# Redesigning a minibinder against a cupin protein

The target is a cupin domain-containing protein from Flavobacteriales, possibly a single domain of it: MKVKKNPKTQLLSEGKVFKNLKMMAEANTIGPKHLSVEESVLVILKGKAVLKINDKEYALEVGETKIIPGGIEHYLEIIEDTEAIHIMPVDNKIKILIE

The starting design is an 84-residue minibinder: MTFEELKKELIKEVKEEDLYFLKEPQKVKKEAIKQIKKVNSYEELEKVFIYKIKKLLKEGNDDIALAWYLFKNSLEYIEEELKQ

None of these binders has been made or tested, so all structures and binding effects are predictions.

The binder meets the target mainly through helix 4. Its Asn73 and Ser74 hydrogen-bond to target Asn6, and its Tyr77 lies along target Val3 to Lys5. Binder Tyr69 rests on target Pro32, while binder Leu57, Asp62 and Leu66 meet the target's loop at Ile94 to Ile96. A binder loop carrying Glu17, Asp18 and Tyr20 reaches target Asn6, Thr9 and Leu21.

Each candidate is compared with the parent sequence, the best design so far. Replacements are always in the binder.

## 1. Ile53 to Val

No effect on affinity is expected. Both side chains only graze target Ile98 from helix 3, so removing a methyl group changes little. The parent sequence keeps Ile53.

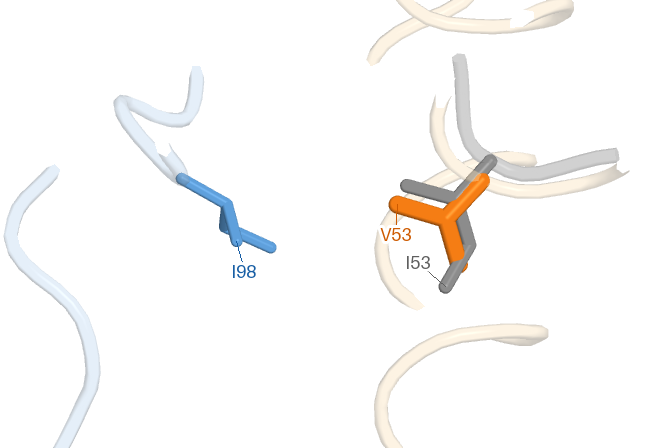
Ile53 to Val beside target Ile98, with the old side chain gray, the new one orange and the target's residues blue. Only one of the repeated predictions is pictured each time, with dashes for its possible hydrogen bonds; a bond that most other predictions lack is treated as absent in the text.

## 2. Glu17 to His and Asn73 to Phe

Between this candidate and the parent sequence, the better predicted binder is the candidate. Asn73 hydrogen-bonds to target Asn6 and the Lys4 backbone, whereas Phe73 packs against both Lys4 to Asn6 and Ile30 to Pro32, bridging separate target loops. His17 rests against target Asn6, where Glu17 makes a hydrogen bond.

Elsewhere, the binder gains salt bridges to target Lys93 and Lys95 and a hydrogen bond to the Lys33 backbone, while losing some contact with Ile96 and Ile98. The broad ring may explain the gain, but this pair cannot establish that. Both replacements carry forward.

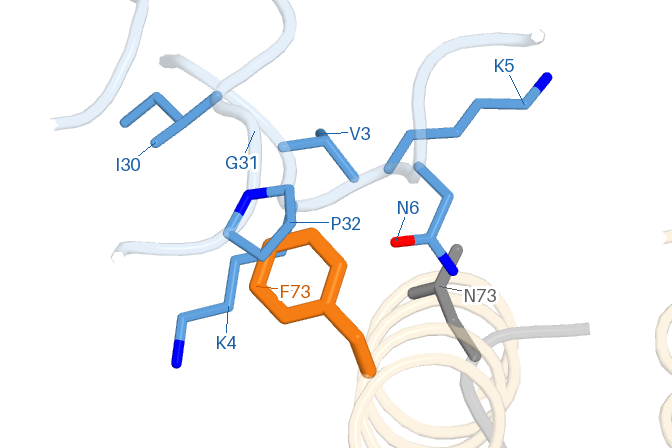
Asn73 to Phe among target Val3 to Asn6 and Ile30 to Pro32.

## 3. Tyr20 to Trp

Predicted affinity improves. Tyr20, in the binder loop, lies against target Thr9 and Leu21. Trp20 keeps Leu21 and trades Thr9 for Met88 and Ile94, so the larger ring probably covers this hydrophobic patch more fully. Trp20 joins the parent sequence.

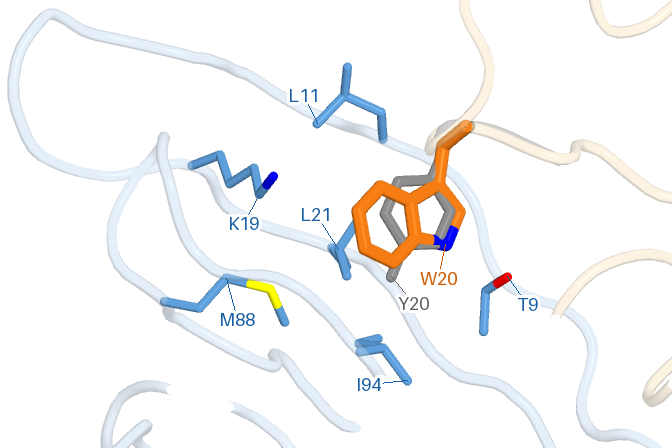
Tyr20 to Trp with target Thr9, Leu21, Met88 and Ile94.

## 4. His17 to Glu and Asp18 to Thr

With these replacements, the binder is expected to hold the target better. Asp18 only skims the target strand from Thr9 to Leu11, but Thr18 hydrogen-bonds to the Thr9 backbone. The restored Glu17 has less contact with target Asn6 than His17 does.

Binder Trp20 also settles onto target Thr9, and binder Lys54 bonds to the target's Glu99 backbone. The loop may be better seated, though neither replacement can be credited alone. Both are kept.

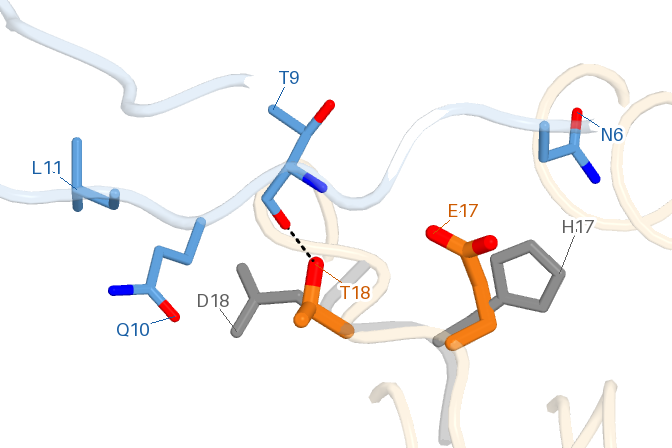
His17 to Glu and Asp18 to Thr near target Asn6 and Thr9 to Leu11.

## 5. Ala65 to Leu and Leu66 to Glu

Modelled binding falls far short of the parent sequence, which is retained. In helix 4, Ala65 brushes target Ile96 and Leu66 packs against target Ile94. The candidate has no reliable bound position, so its contacts cannot be read. Added bulk, a charge beside hydrophobic residues, or both could be responsible.

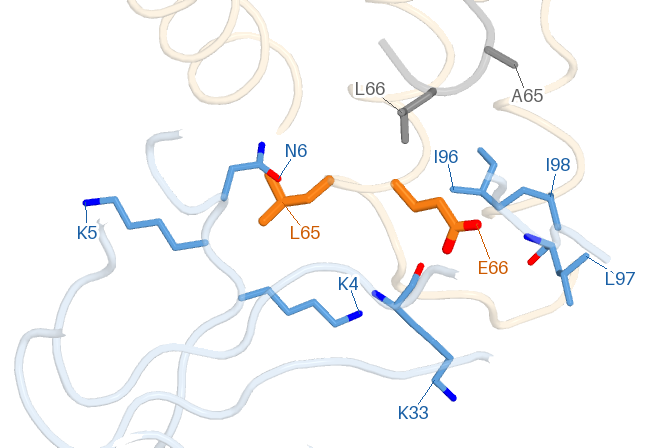
Ala65 to Leu and Leu66 to Glu, overlaid on the earlier design's pose, with target Lys4 to Asn6, Lys33 and Ile96 to Ile98.

## 6. Tyr69 to Val

The predicted effect on affinity is strongly detrimental. Tyr69, in helix 4, lies against target Pro32 and Ile96 and hydrogen-bonds to the Lys33 backbone. With valine, no convincing complex emerges, perhaps because a short, nonpolar side chain can neither span that gap nor form the bond. Tyr69 stays.

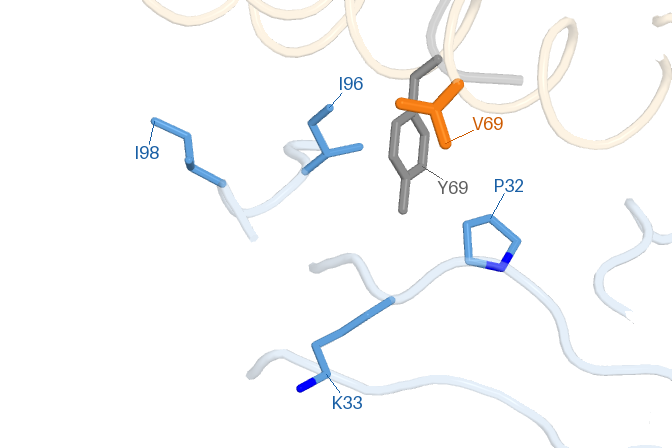
Tyr69 to Val with target Pro32, Lys33, Ile96 and Ile98.

## 7. Ala65 to Glu

Of the two sequences, the parent is predicted to bind far better. Ala65 has only marginal contact with target Ile96, yet glutamate leaves the binder's placement uncertain. Together with candidate 5, this suggests that there is little room here, and the charge may add to the cost. Ala65 is retained.

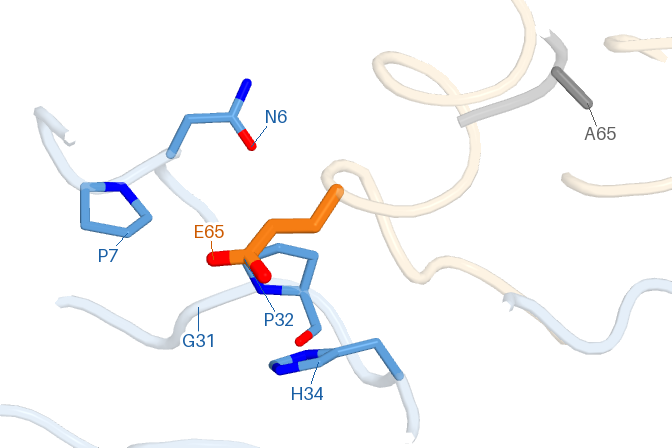
Ala65 to Glu, overlaid on the earlier design's pose, with target Asn6, Pro7, Gly31, Pro32 and His34.

## 8. Phe73 to Gln

Computed affinity is severely compromised. Phe73 lies across the target loops around Asn6 and Pro32, whereas the Gln73 candidate cannot be placed with confidence. A flexible, polar amide is probably a poor substitute for a flat packing surface. The parent sequence stands.

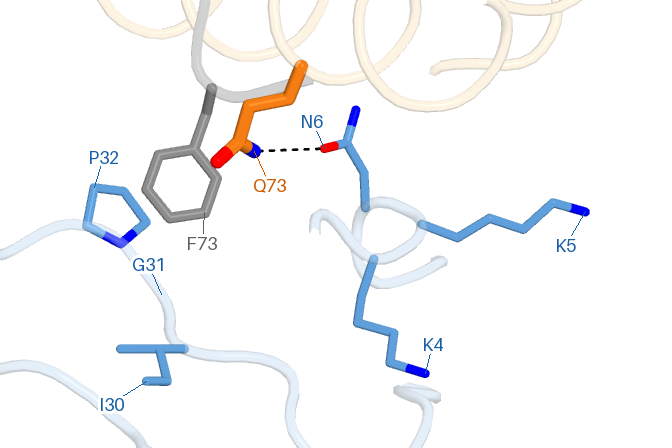
Phe73 to Gln between target Lys4 to Asn6 and Ile30 to Pro32.

## 9. Asp62 to Glu and Phe73 to Ile

With this pair in helix 4, the binder is expected to bind much more weakly. Asp62 forms a salt bridge with target Lys95, which the longer Glu62 hardly contacts. Ile73 retains only target Asn6 and Pro32 from the ring's footprint.

The binder also loses a salt bridge to target Lys4 and hydrogen bonds to the Lys33 and Glu99 backbones. Either replacement could contribute, and neither is kept.

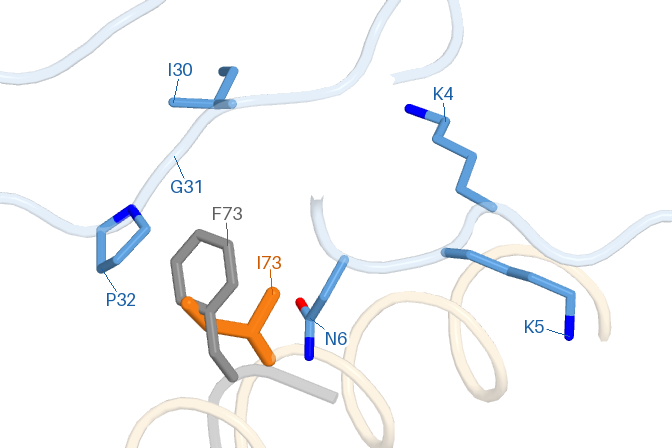
Phe73 to Ile with target Lys4 to Asn6 and Ile30 to Pro32.

## 10. Ile53 to Tyr

This candidate greatly underperforms the parent sequence in predicted binding. Ile53 by now packs against target Ile98, while Tyr53 merely grazes Ile96. Despite some new packing elsewhere, the binder loses contacts with target Pro32, Lys95 and Glu99. Since valine is tolerated in candidate 1, the likely problem is a bulky ring shifting the interface. Ile53 stays.

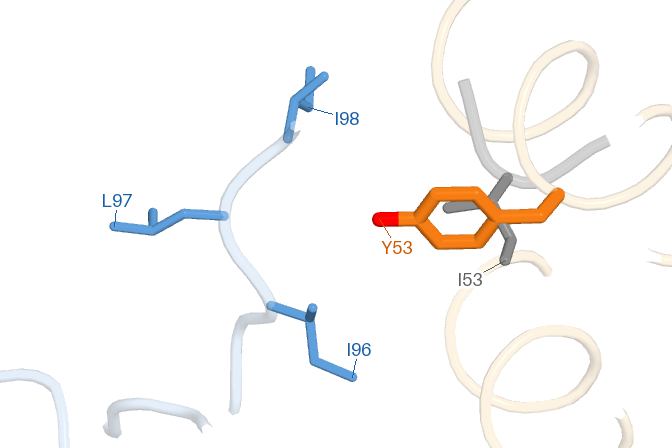
Ile53 to Tyr beside target Ile96, Leu97 and Ile98.

## 11. Tyr69 to Phe and Glu81 to Gln

The expected effect on affinity is detrimental. Phe69 preserves the packing against target Pro32 and Ile96 but, lacking a hydroxyl, loses the bond to the Lys33 backbone. Gln81 brushes target Val3, where Glu81 has no lasting contact, and binder Lys54 loses its bond to target Glu99. The missing hydroxyl is a plausible cause, though it is not tested alone. Both replacements are dropped.

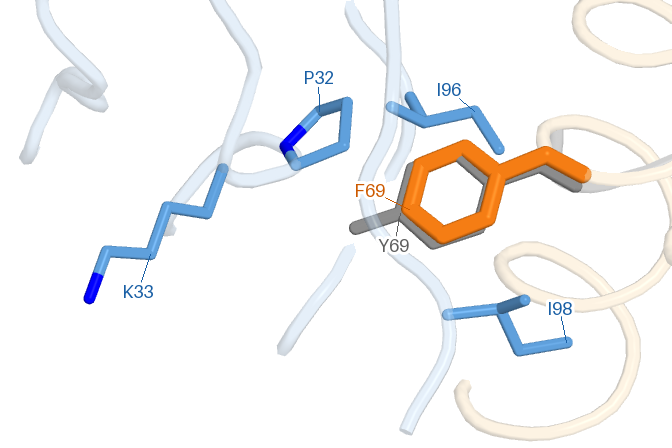
Tyr69 to Phe with target Pro32, Lys33, Ile96 and Ile98.

## 12. Ser74 to His

The better predicted binder, by a wide margin, is the parent sequence. Like serine, His74 hydrogen-bonds to target Asn6, and it adds packing there. However, binder Leu70 loses its own packing on that residue, and binder Lys54 its bond to target Glu99. The larger side chain may crowd its helix 4 neighbour away from the target. Ser74 remains.

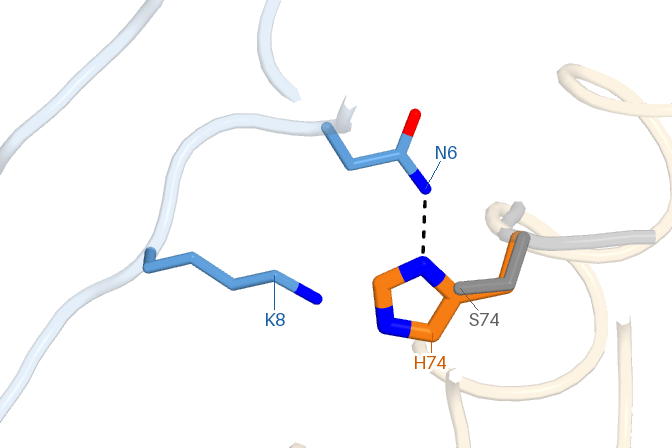
Ser74 to His near target Asn6 and Lys8.

## 13. Phe73 to Leu

Predicted affinity drops sharply. Phenylalanine spans the target's Asn6 and Pro32 loops, but leucine yields no dependable bound arrangement. Hydrophobicity alone therefore seems insufficient, and the ring's size and flatness probably matter. Leucine is not adopted.

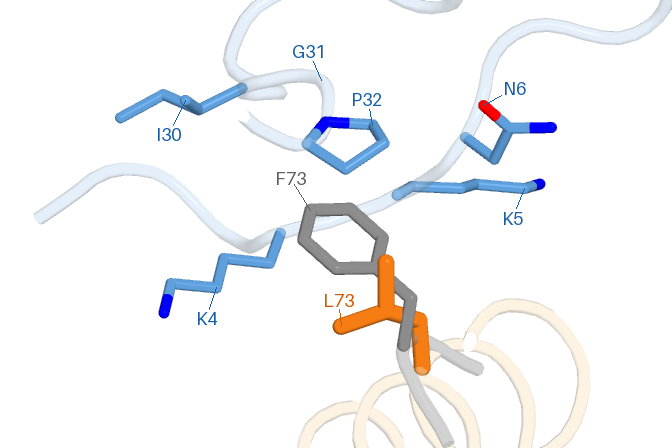
Phe73 to Leu between target Lys4 to Asn6 and Ile30 to Pro32.

## 14. Ile78 to Val

With valine in place, the binder is predicted to bind better. Neither side chain makes persistent contact with the target from this helix 4 position, so the contacts do not explain the result. Val78 carries forward.

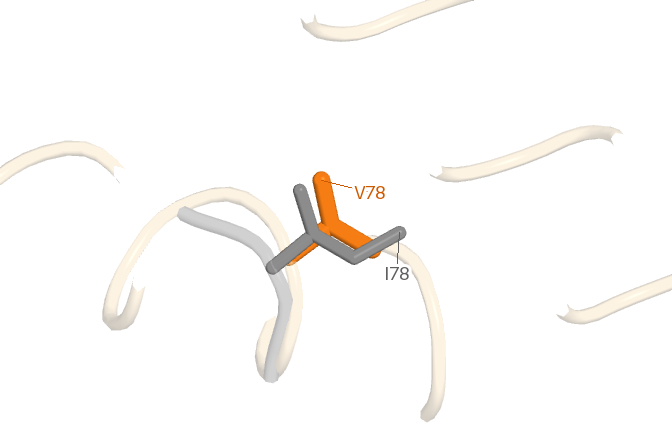
Ile78 to Val, with no target residue close enough to be drawn.

## 15. Phe73 to Asn

Modelled binding trails far behind the parent sequence. Asn73 recovers its hydrogen bonds to target Asn6 and the Lys4 backbone but gives up the Ile30 to Pro32 loop. Polar contacts rearrange elsewhere, and binder Trp20 loses target Ile94.

This reversal isolates one replacement from candidate 2 and suggests that broad packing is worth more here than the amide's hydrogen bonds. Phe73 stays.

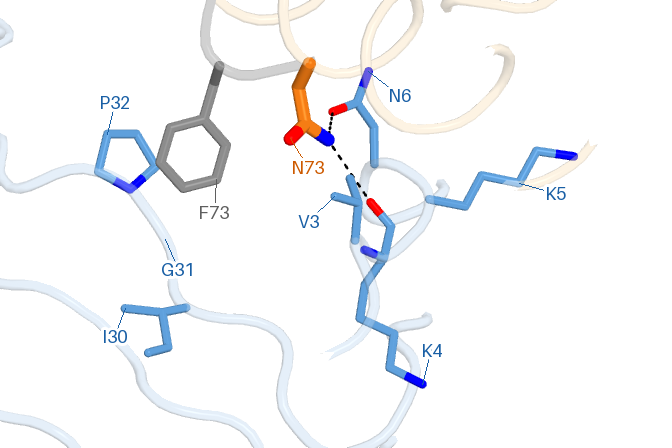
Phe73 to Asn among target Val3 to Asn6 and Ile30 to Pro32.

## 16. Asp63 to Tyr and Phe73 to Tyr

The computed effect on affinity is unfavourable. Tyr73 keeps the ring's packing and adds hydrogen bonds to the target's Ile30 and Gly31 backbones. Earlier in helix 4, Tyr63 exchanges a salt bridge with target Lys93 for a bond to the Asn92 backbone. Binder Trp20 also trades target Met88 for Lys19.

The lost charge pair or the cost of burying a hydroxyl may outweigh the new bonds, but the two cannot be separated. Neither replacement is kept.

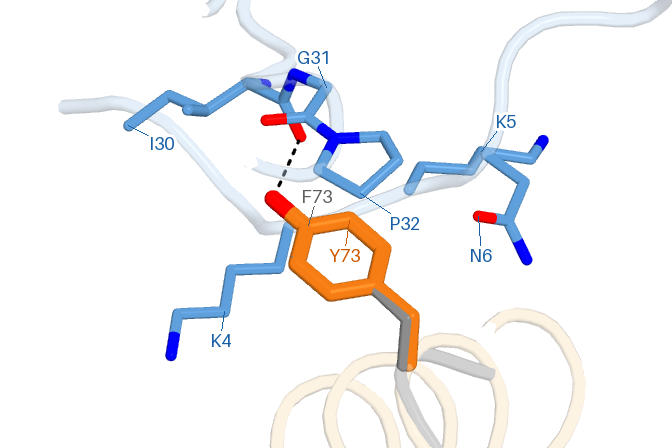
Phe73 to Tyr with target Lys4 to Asn6 and Ile30 to Pro32.

## The final design

The best design overall is candidate 14: MTFEELKKELIKEVKEETLWFLKEPQKVKKEAIKQIKKVNSYEELEKVFIYKIKKLLKEGNDDIALAWYLFKFSLEYVEEELKQ

It carries Asp18 to Thr, Tyr20 to Trp, Asn73 to Phe and Ile78 to Val. Its interface is modelled with confidence, and it is predicted to bind far better than the starting design.

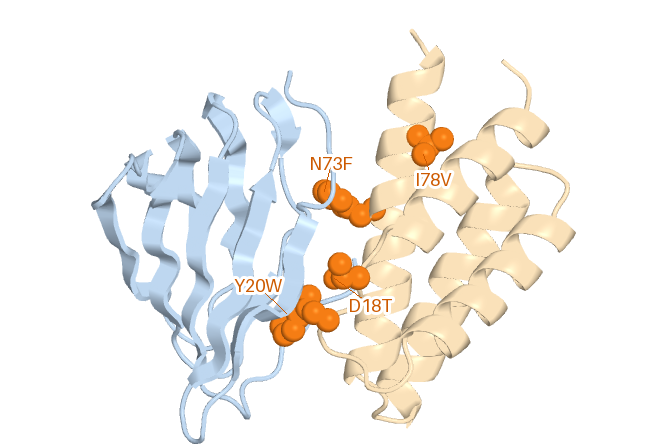
The final complex, with the target pale blue, the binder pale orange and side chains that differ from the start as orange spheres.

## What this target wants from a binder

The predictions favour aromatic side chains that bridge separate stretches of the target. Binder Phe73 spans the target's Asn6 and Pro32 loops, binder Tyr69 links target Pro32 and Ile96 while bonding to the Lys33 backbone, and binder Trp20 covers target Leu21, Met88 and Ile94.

Around these, the favoured binder has small residues at 65 and 74, a modest aliphatic one at 53 and, for unclear reasons, valine at 78. Its Thr18 bonds to the target backbone, its Leu66 supplies hydrophobic packing, and its Asp62 and Asp63 pair with target lysines, though the evidence for these comes only from paired replacements.

The predictions argue against nonaromatic residues at 69 or 73 and added bulk at 53, 65 or 74. They also caution against judging a replacement by the contacts it adds without checking what the rest of the interface loses.